Mutating a minibinder against a tetratricopeptide repeat protein

A tyrosine stands out at this site on the tetratricopeptide repeat-containing protein of Proteiniborus ethanoligenes. The starting 82-residue minibinder gathers side chains from helices 3 and 4 around it, while helices 1 and 4 cover a hydrophobic patch edged with acidic residues. Every structure and binding outcome here is computed rather than measured.

Target sequence: MLGTGNKSNYMEIIEKKHADIDNGNEDSNKSFMKELKVIDPEGYRLLKSQDKQIKAVQATDEKYAEDKDIDWIINFWEEIWKDGGPKFEGSGWMFRLPDLYIKAKRYDDAIAIVQKIKKTKGSYYLNKANSYITKIEERRAKEATKKIK

Starting binder: GKTIKERRNEMIEEIMKELAKIFGMSLEEFKKRLAELMAKFPNPDQIIGEFMALLEKMGVSEKKIDKTAMAIRLLLSLIKNS

The two are predicted to dock like this:
């Protein structure tokens, strides 16, 4: 489970605090989400869509672990990237599709998405993206050597 | 009561104060840095990525970087609606 198992969904944090507050305390996080829905409906929908994506990613990873259908999980992540990429920050999700392309030996596709990350996601991901390009080039070269044999 | 705009500005200010604390900056320094990044990058993802890079250099844990990134994304959404 890349990244999703170790990261708090703030909706999960809110749900925990909601349970604590049912024991007699007014829920400040419930009040926050109610307020957000009024003052920034787009931000509210963003946070809700993030929770939905986290659940979908978890379910997809579980199914892939069971049946190893790489084309299916690649298609799932390609749909996420059509919609601008992962809604949760972090290198695990950000580089999941590159990892899948590499495993499928789709090296041109892997390079293309890593270059998109470099261009659109800020400098936090830069060193890891460069490392991915190096890894892809090495694997491509290794595959070319095997063909010549 | 307070207008929606006044309520939004209050939430913006609260989030900025917490972020400034996380970045080890005064509120004024944080506001200046945010304005500079917003002027330089039209895409919120790029702004967030720059702040995440700063936190990484400060030695902040990956879990806290991820949570802080979510708070920055919310802040940018609130500012867009102001």
């Amino acid at each position: 489970m890349l990244g999703t198992g170790n990261k708090s969904n703030y909706m999960e944090i809110i749900e925990k605090k909601h349970a604590d507050i049912d024991n007699g305390n007014e829920d400040s996080n419930k009040s926050f989400m109610k307020e957000l829905k009024v003052i920034d409906p787009e931000g509210y929908r963003l946070l809700k869509s993030q929770d939905k994506q986290i659940k979908a990613v978890q379910a997809t990873d579980e199914k892939y672990a069971e049946d190893k259908d790489i084309d299916w999980i690649i298609n799932f992540w390609e749909e996420i990237w059509k919609d601008g990429g992962p809604k949760f920050e972090g290198s695990g999700w950000m580089f999941r599709l590159p990892d899948l392309y590499i495993k499928a030996k789709r090296y041109d596709d892997a390079i293309a998405i890593v270059q998109k990350i470099k261009k659109t996601k800020g400098s936090y991901y830069l060193n890891k993206a460069n490392s991915y390009i190096t890894k892809i080039e090495e694997r491509r070269a290794k595959e070319a050597t095997k063909k010549i044999k | 009561g307070k207008t929606i705009k006044e309520r939004r500005n209050e939430m913006i200010e609260e989030i900025m104060k917490e972020l400034a604390k996380i970045f080890g900056m005064s509120l004024e320094e944080f506001k200046k840095r945010l304005a500079e990044l917003m002027a330089k990058f039209p895409n919120p993802d790029q702004i967030i990525g720059e702040f995440m890079a700063l936190l990484e250099k400060m030695g902040v844990s990956e879990k806290k970087i991820d949570k802080t990134a979510m708070a920055i994304r919310l802040l940018l959404s609130l500012i867009k609606n102001s």

Each design is made from, and compared with, the incumbent, meaning the best design so far. Residues belong to the binder unless marked as the target's.

1. Does Ile22Glu raise, lower or preserve binding to the target? Result: It is predicted to preserve it. Neither side chain at this helix 1 position keeps in contact with the target, which probably explains why trading a hydrophobic group for a charge matters so little. The starting binder remains the incumbent.

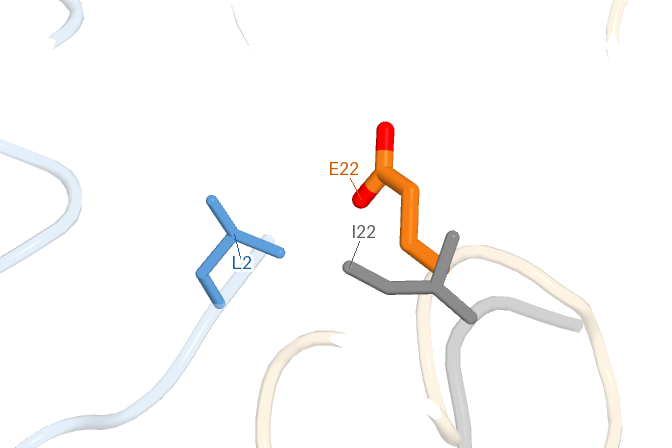
Ile22Glu near target Leu2, with the old side chain gray, the new one orange and the target blue. Only one of the repeated predictions is pictured each time, with dashes for its possible hydrogen bonds; some don't hold up in repeat predictions, and the text doesn't count them.

2. Does Ala69Val favour binding or disfavour it? Result: It disfavours predicted binding, so Ala69 stays. On helix 4, alanine rests against target Glu89, whereas valine only grazes it. Ile48 also loses target Glu89, and Ile65 loses target Tyr124, suggesting that the branched side chain pushes a close-fitting region apart.

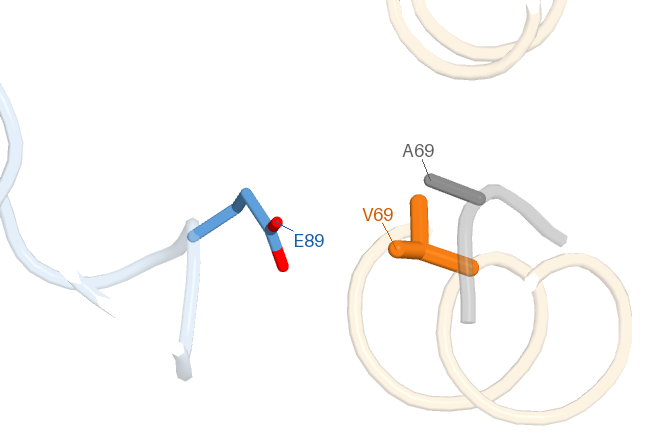
Ala69Val beside target Glu89.

3. What is the call on Ala53Val: keep, cut or indifferent? Result: Indifferent; predicted binding is flat. Valine retains this helix 3 position's contact with target Tyr124 and adds target Ser123. However, Glu50 loses its hydrogen bond to that serine's backbone, and Lys80 its salt bridge to target Glu42. Gains and losses may cancel, and the incumbent stands.

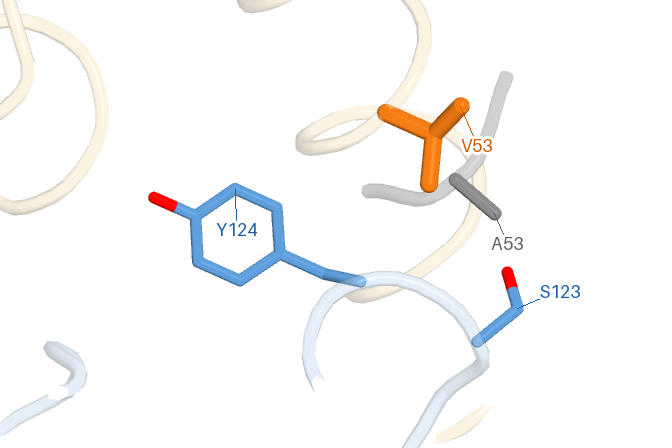
Ala53Val with target Ser123 and Tyr124.

4. Is Lys64Arg tolerated without loss of affinity? Result: Yes, and predicted affinity even improves. This helix 4 position stays positively charged, and neither residue engages the target consistently. Elsewhere, Ile48 parts from target Glu89 and Met70 from target Gln50, so the contacts do not explain the gain. Arg64 joins the incumbent.

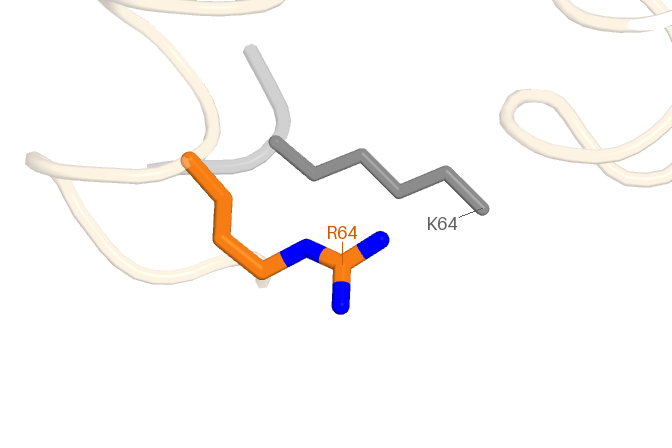
Lys64Arg, with no target residue near enough to be drawn.

5. In what direction, if any, does Glu14Ile move binding? Result: No direction; computed binding stays put. Glu14 on helix 1 lies against target Tyr10, while isoleucine finds no lasting partner despite being more hydrophobic. Ile48 regains target Glu89. The glutamate's contact seems dispensable, but the mutation is not carried forward.

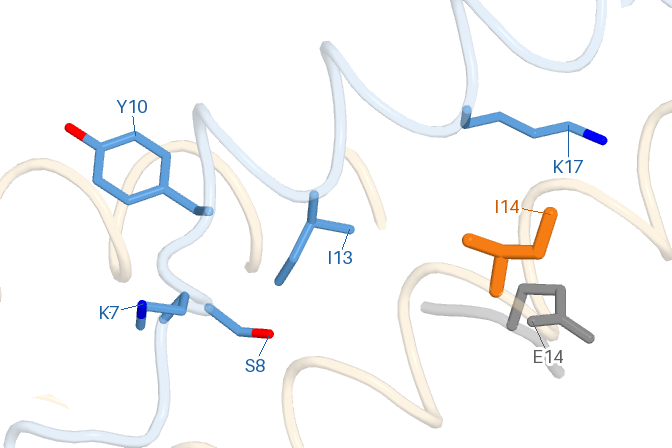
Glu14Ile near target Tyr10, Ile13 and Lys17.

6. Would dropping Arg8Gln mean missing a better binder? Result: No, it is predicted to bind about the same. Like arginine, glutamine reaches from helix 1 to lean on target Ile39 and hydrogen bond to its backbone. An amide can donate that bond too, so the positive charge appears unnecessary. The incumbent keeps Arg8.

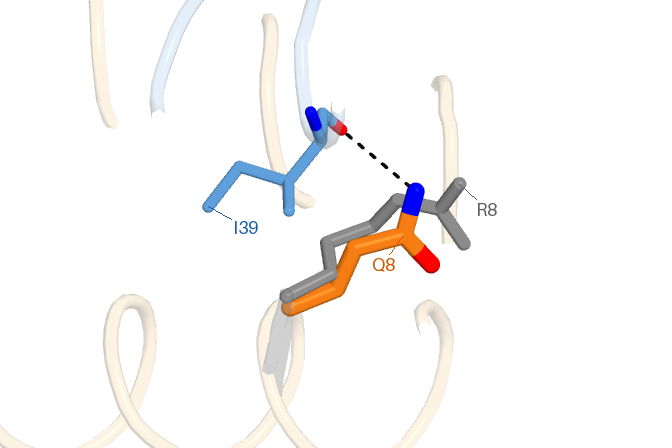
Arg8Gln next to target Ile39.

7. Does Ile4His raise, lower or preserve binding? Result: It preserves modelled binding. Early in helix 1, isoleucine covers target Val38 and Ile39, while histidine holds only the valine. Leu74 also loses touch with target Ile14. This edge of the hydrophobic patch seems forgiving, and the incumbent is unchanged.

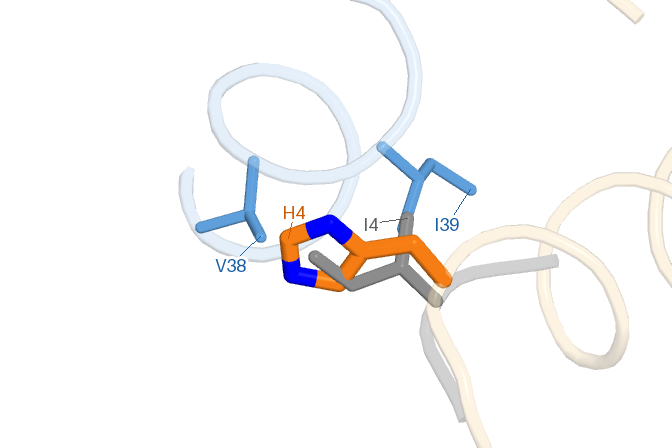
Ile4His with target Val38 and Ile39.

8. Does Asp45Lys favour binding or disfavour it? Result: It strongly disfavours predicted binding and is discarded. Asp45 on helix 3 forms a salt bridge with target Lys121, and lysine puts a like charge there instead. Neighbouring Gln46 loses its hydrogen bond to the backbone of target Lys119 and its contact with target Thr120. Repulsion and these losses apparently outweigh a new hydrogen bond from Lys45 to the backbone of target Gly84 and a contact between Glu18 and target Ser8.

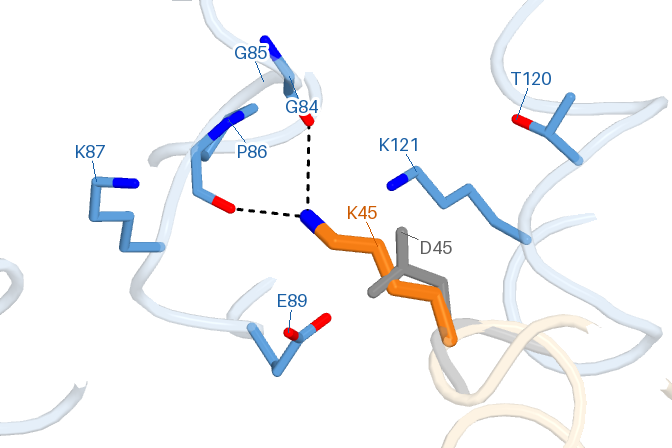
Asp45Lys among target Gly84, Glu89, Thr120 and Lys121.

9. What is the call on Asp45Pro: keep, cut or indifferent? Result: Cut; predicted binding worsens. Proline merely brushes target Thr120 and Lys121, the salt bridge disappears, and Gln46 again lets go of target Lys119 and Thr120. The penalty is smaller than with lysine, consistent with removing an attraction without adding a repulsion.

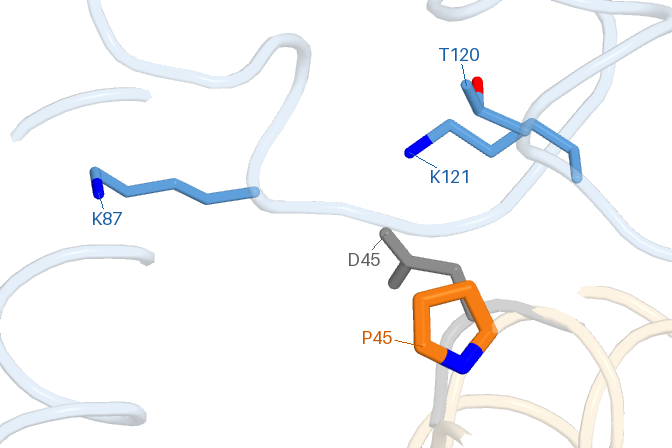
Asp45Pro near target Lys87, Thr120 and Lys121.

10. Are Glu14Asp and Glu50His together tolerated without loss of affinity? Result: No, predicted affinity falls, and neither is kept. On helix 3, Glu50 hydrogen bonds to the side chain and backbone of target Ser123, which histidine hardly reaches. Asp14 gives up the helix 1 contact with target Tyr10, and Gln46 loses target Thr120. The neutral outcome of Glu14Ile points suspicion at position 50, though this design cannot separate the mutations.

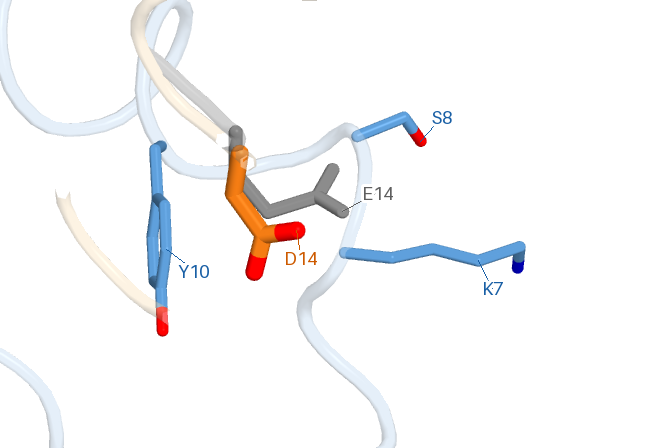
Glu14Asp with target Lys7, Ser8 and Tyr10.

11. In what direction, if any, do Glu18Asp and Asp45Asn move binding? Result: Downward, by prediction, so the incumbent stands. On helix 1, Asp18 trades target Met11 for target Asn9 and a hydrogen bond to the backbone of target Tyr10, while Arg64 gains a salt bridge to target Glu15. Asn45 resembles aspartate in shape but cannot form the salt bridge to target Lys121, and Gln46 loses its hold once more. The missing charge is a plausible cause, given the other position 45 mutations, but Glu18Asp may contribute.

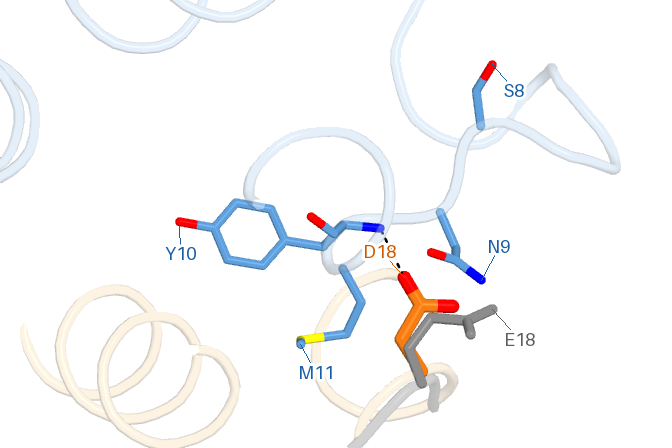
Glu18Asp beside target Asn9, Tyr10 and Met11.

12. Would dropping Glu50Leu mean missing a better binder? Result: No, drop it; predicted binding declines sharply. Leucine's side chain cannot accept the hydrogen bonds from target Ser123 and only skims that residue. Gln46 loses target Thr120, and a new salt bridge from Arg64 to target Glu15 does not compensate. With position 50 mutated alone, the case for a suitably placed acceptor is stronger.

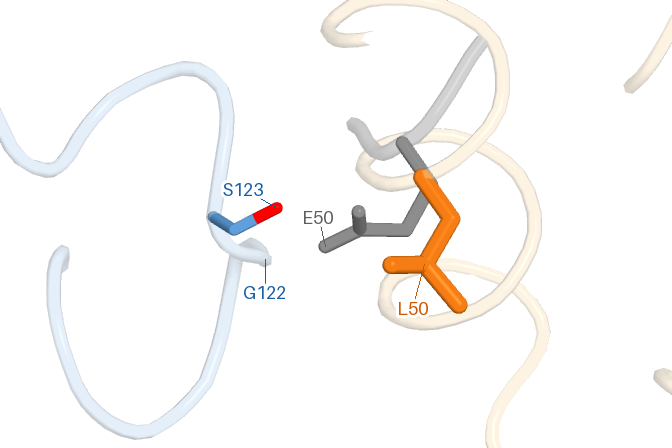
Glu50Leu with target Gly122 and Ser123.

13. Does Met70Leu raise, lower or preserve binding? Result: It raises predicted binding, and Leu70 joins Arg64 in the incumbent. Methionine on helix 4 touches target His18 and Phe88, whereas leucine settles against target Leu47. Asp66 gains a hydrogen bond to target Ser91, although Leu74 loses target Ile14. The shorter, less flexible hydrophobic side chain may seat the helix better on this nonpolar surface.

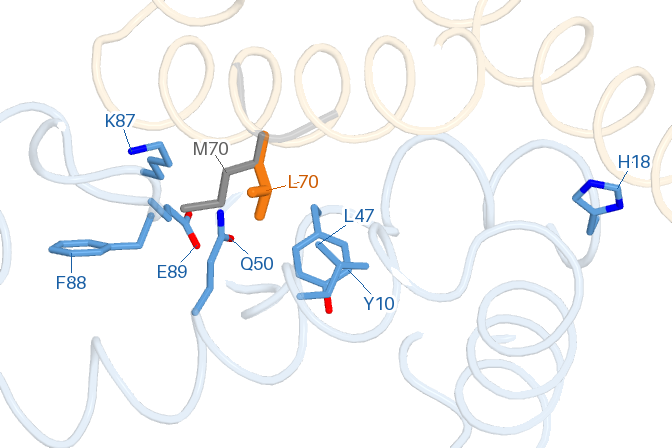
Met70Leu among target His18, Leu47 and Phe88.

14. Do Glu14Ala and Ile15Met together favour binding or disfavour it? Result: They favour predicted binding, and both enter the incumbent. In this setting neither Glu14 nor Ala14 holds on to the target, but Met15 reaches from helix 1 to target Tyr10, which Ile15 does not. Asp66 also comes near the like charge of target Glu89. Methionine often sits well against aromatic rings, which could explain the gain, but neither mutation is tested alone.

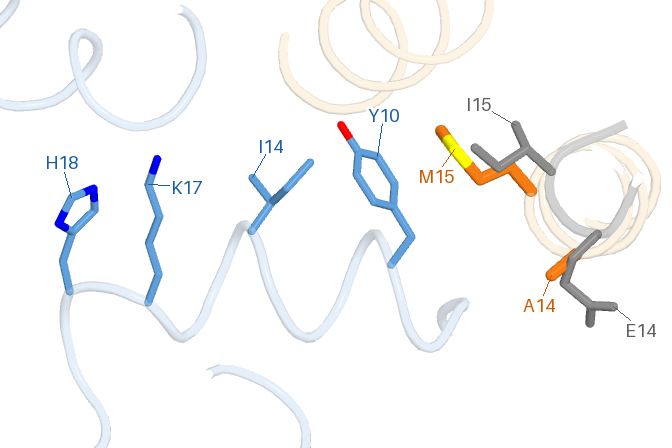
Glu14Ala and Ile15Met near target Tyr10, Ile14, Lys17 and His18.

15. What is the call on Ala71Val: keep, cut or indifferent? Result: Cut; modelled binding worsens. Alanine on helix 4 scarcely meets target Met11. Valine contacts target Tyr10, as the binder's Met11, Ala14 and Glu18 now do too. Yet Gly49 loses its backbone hydrogen bond with target Tyr124, and Leu74 leaves target Leu36. The added bulk may tilt the binder toward one side of the site at the other's expense.

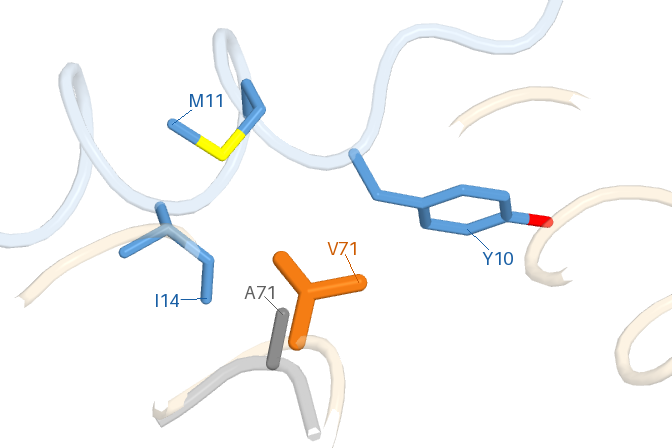
Ala71Val with target Tyr10, Met11 and Ile14.

16. Are Arg64Thr and Lys67Leu together tolerated without loss of affinity? Result: No, predicted affinity drops steeply, and both are discarded. On helix 4, Thr64 makes faint contact with target Met11, while Leu67 keeps lysine's contact with target Glu15 and adds target Ile14. The binder's Met11 loses target Glu35, and Asp45 approaches the like charge of target Glu89. Removing positive charges near acidic target Glu15 may be costly, but each mutation's share is unknown.

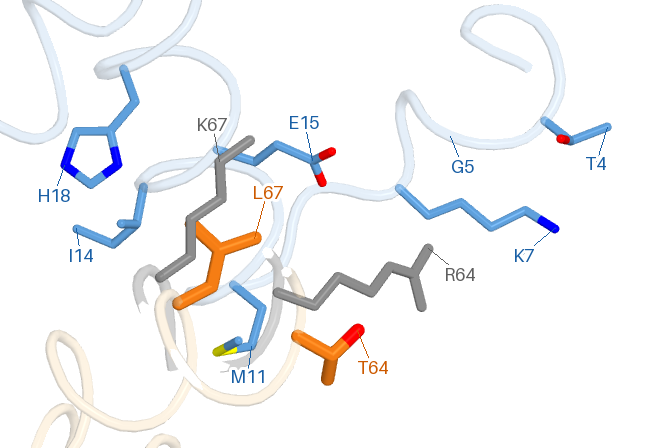
Arg64Thr and Lys67Leu near target Met11, Ile14 and Glu15.

17. In what direction, if any, does Met52Ile move binding? Result: Far downward, by prediction, so Met52 stays. From helix 3, methionine spans target Tyr124 and Tyr125, and isoleucine swaps the latter for target Glu89. Gly49 loses its backbone bond with target Tyr124, and Gln46 releases target Lys119 and Thr120. New hydrogen bonds, from Glu56 to target Tyr124 and Glu62 to the backbone of target Gly92, do not rescue it. Isoleucine's shorter, branched shape probably shifts the helix against the tyrosines.

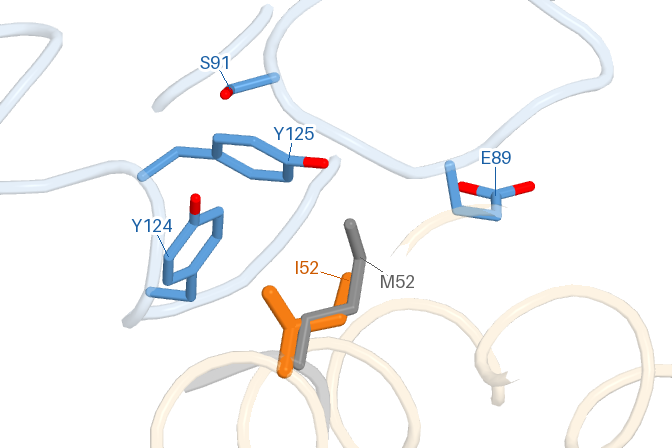
Met52Ile among target Glu89, Tyr124 and Tyr125.

18. Would dropping Glu62Thr mean missing a better binder? Result: No, it is expected to bind about the same. Either residue on helix 4 rests against target Ser91, so this contact seems to need neither glutamate's length nor its charge. The incumbent keeps Glu62.

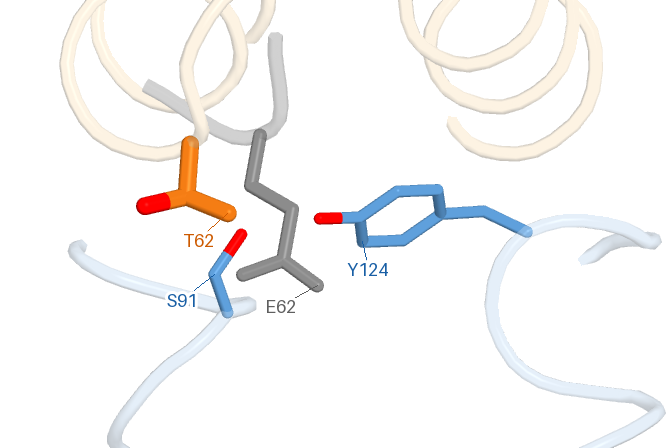
Glu62Thr with target Ser91 and Tyr124.

19. Does Met52Arg raise, lower or preserve binding? Result: It lowers predicted binding and is not kept. Arginine stays against target Tyr124, forms a salt bridge with target Glu89 and hydrogen bonds to that glutamate's backbone. As with isoleucine, though, the contact with target Tyr125 and the bond between Gly49 and target Tyr124 disappear. The new polar contacts may soften the loss without replacing methionine's fit.

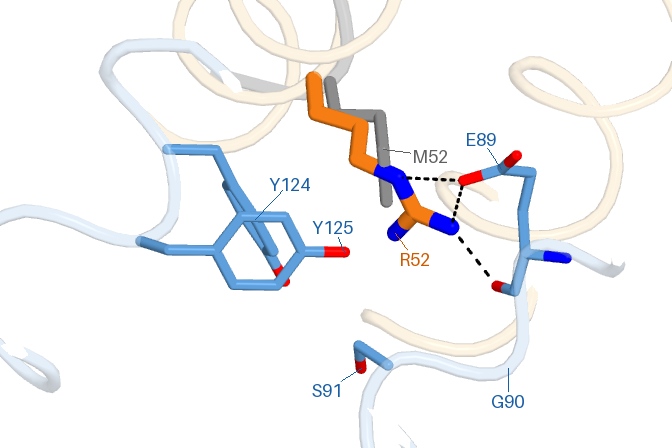
Met52Arg beside target Glu89, Tyr124 and Tyr125.

The best overall is design 14, which carries Glu14Ala, Ile15Met, Lys64Arg and Met70Leu. It is predicted to bind far better than the starting binder, and its interface is modelled with confidence.

Final binder: GKTIKERRNEMIEAMMKELAKIFGMSLEEFKKRLAELMAKFPNPDQIIGEFMALLEKMGVSEKRIDKTALAIRLLLSLIKNS

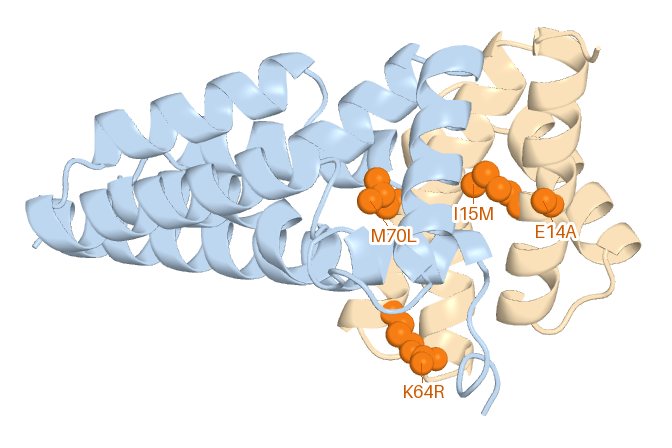
The final complex, with the target pale blue, the binder pale orange and the side chains that differ from the start as orange spheres.

What does this target want from a binder? On helix 3, the predictions favour an acidic residue at 45 opposite target Lys121, glutamate at 50 to accept hydrogen bonds from target Ser123, and a flexible methionine at 52 across target Tyr124 and Tyr125. Every design that loses the hydrogen bond from Gly49 to target Tyr124, or from Gln46 to target Lys119, is predicted to bind worse.

On helix 4, they favour leucine at 70, which in the final model meets target Leu46, Leu47 and Phe88, and small alanines at 69 and 71. Arginine is preferred at 64, for unclear reasons, and Lys67 is prudently left in place. On helix 1, they favour Met15 against target Tyr10, together with Ala14. The binder's Met11, Leu74 and Leu78 cover the patch of target Phe32, Leu36 and Ile39, flanked by Arg7 at target Glu35 and by Ser77 and Asn81 at target Asp40, though no mutation tests these positions.

The mutations tried at 4, 8, 22, 53 and 62 leave predicted binding about level. The predictions argue against removing or reversing the charge at 45, losing the acceptor at 50, placing isoleucine or arginine at 52, enlarging 69 or 71 to valine, and neutralising 64 and 67 together.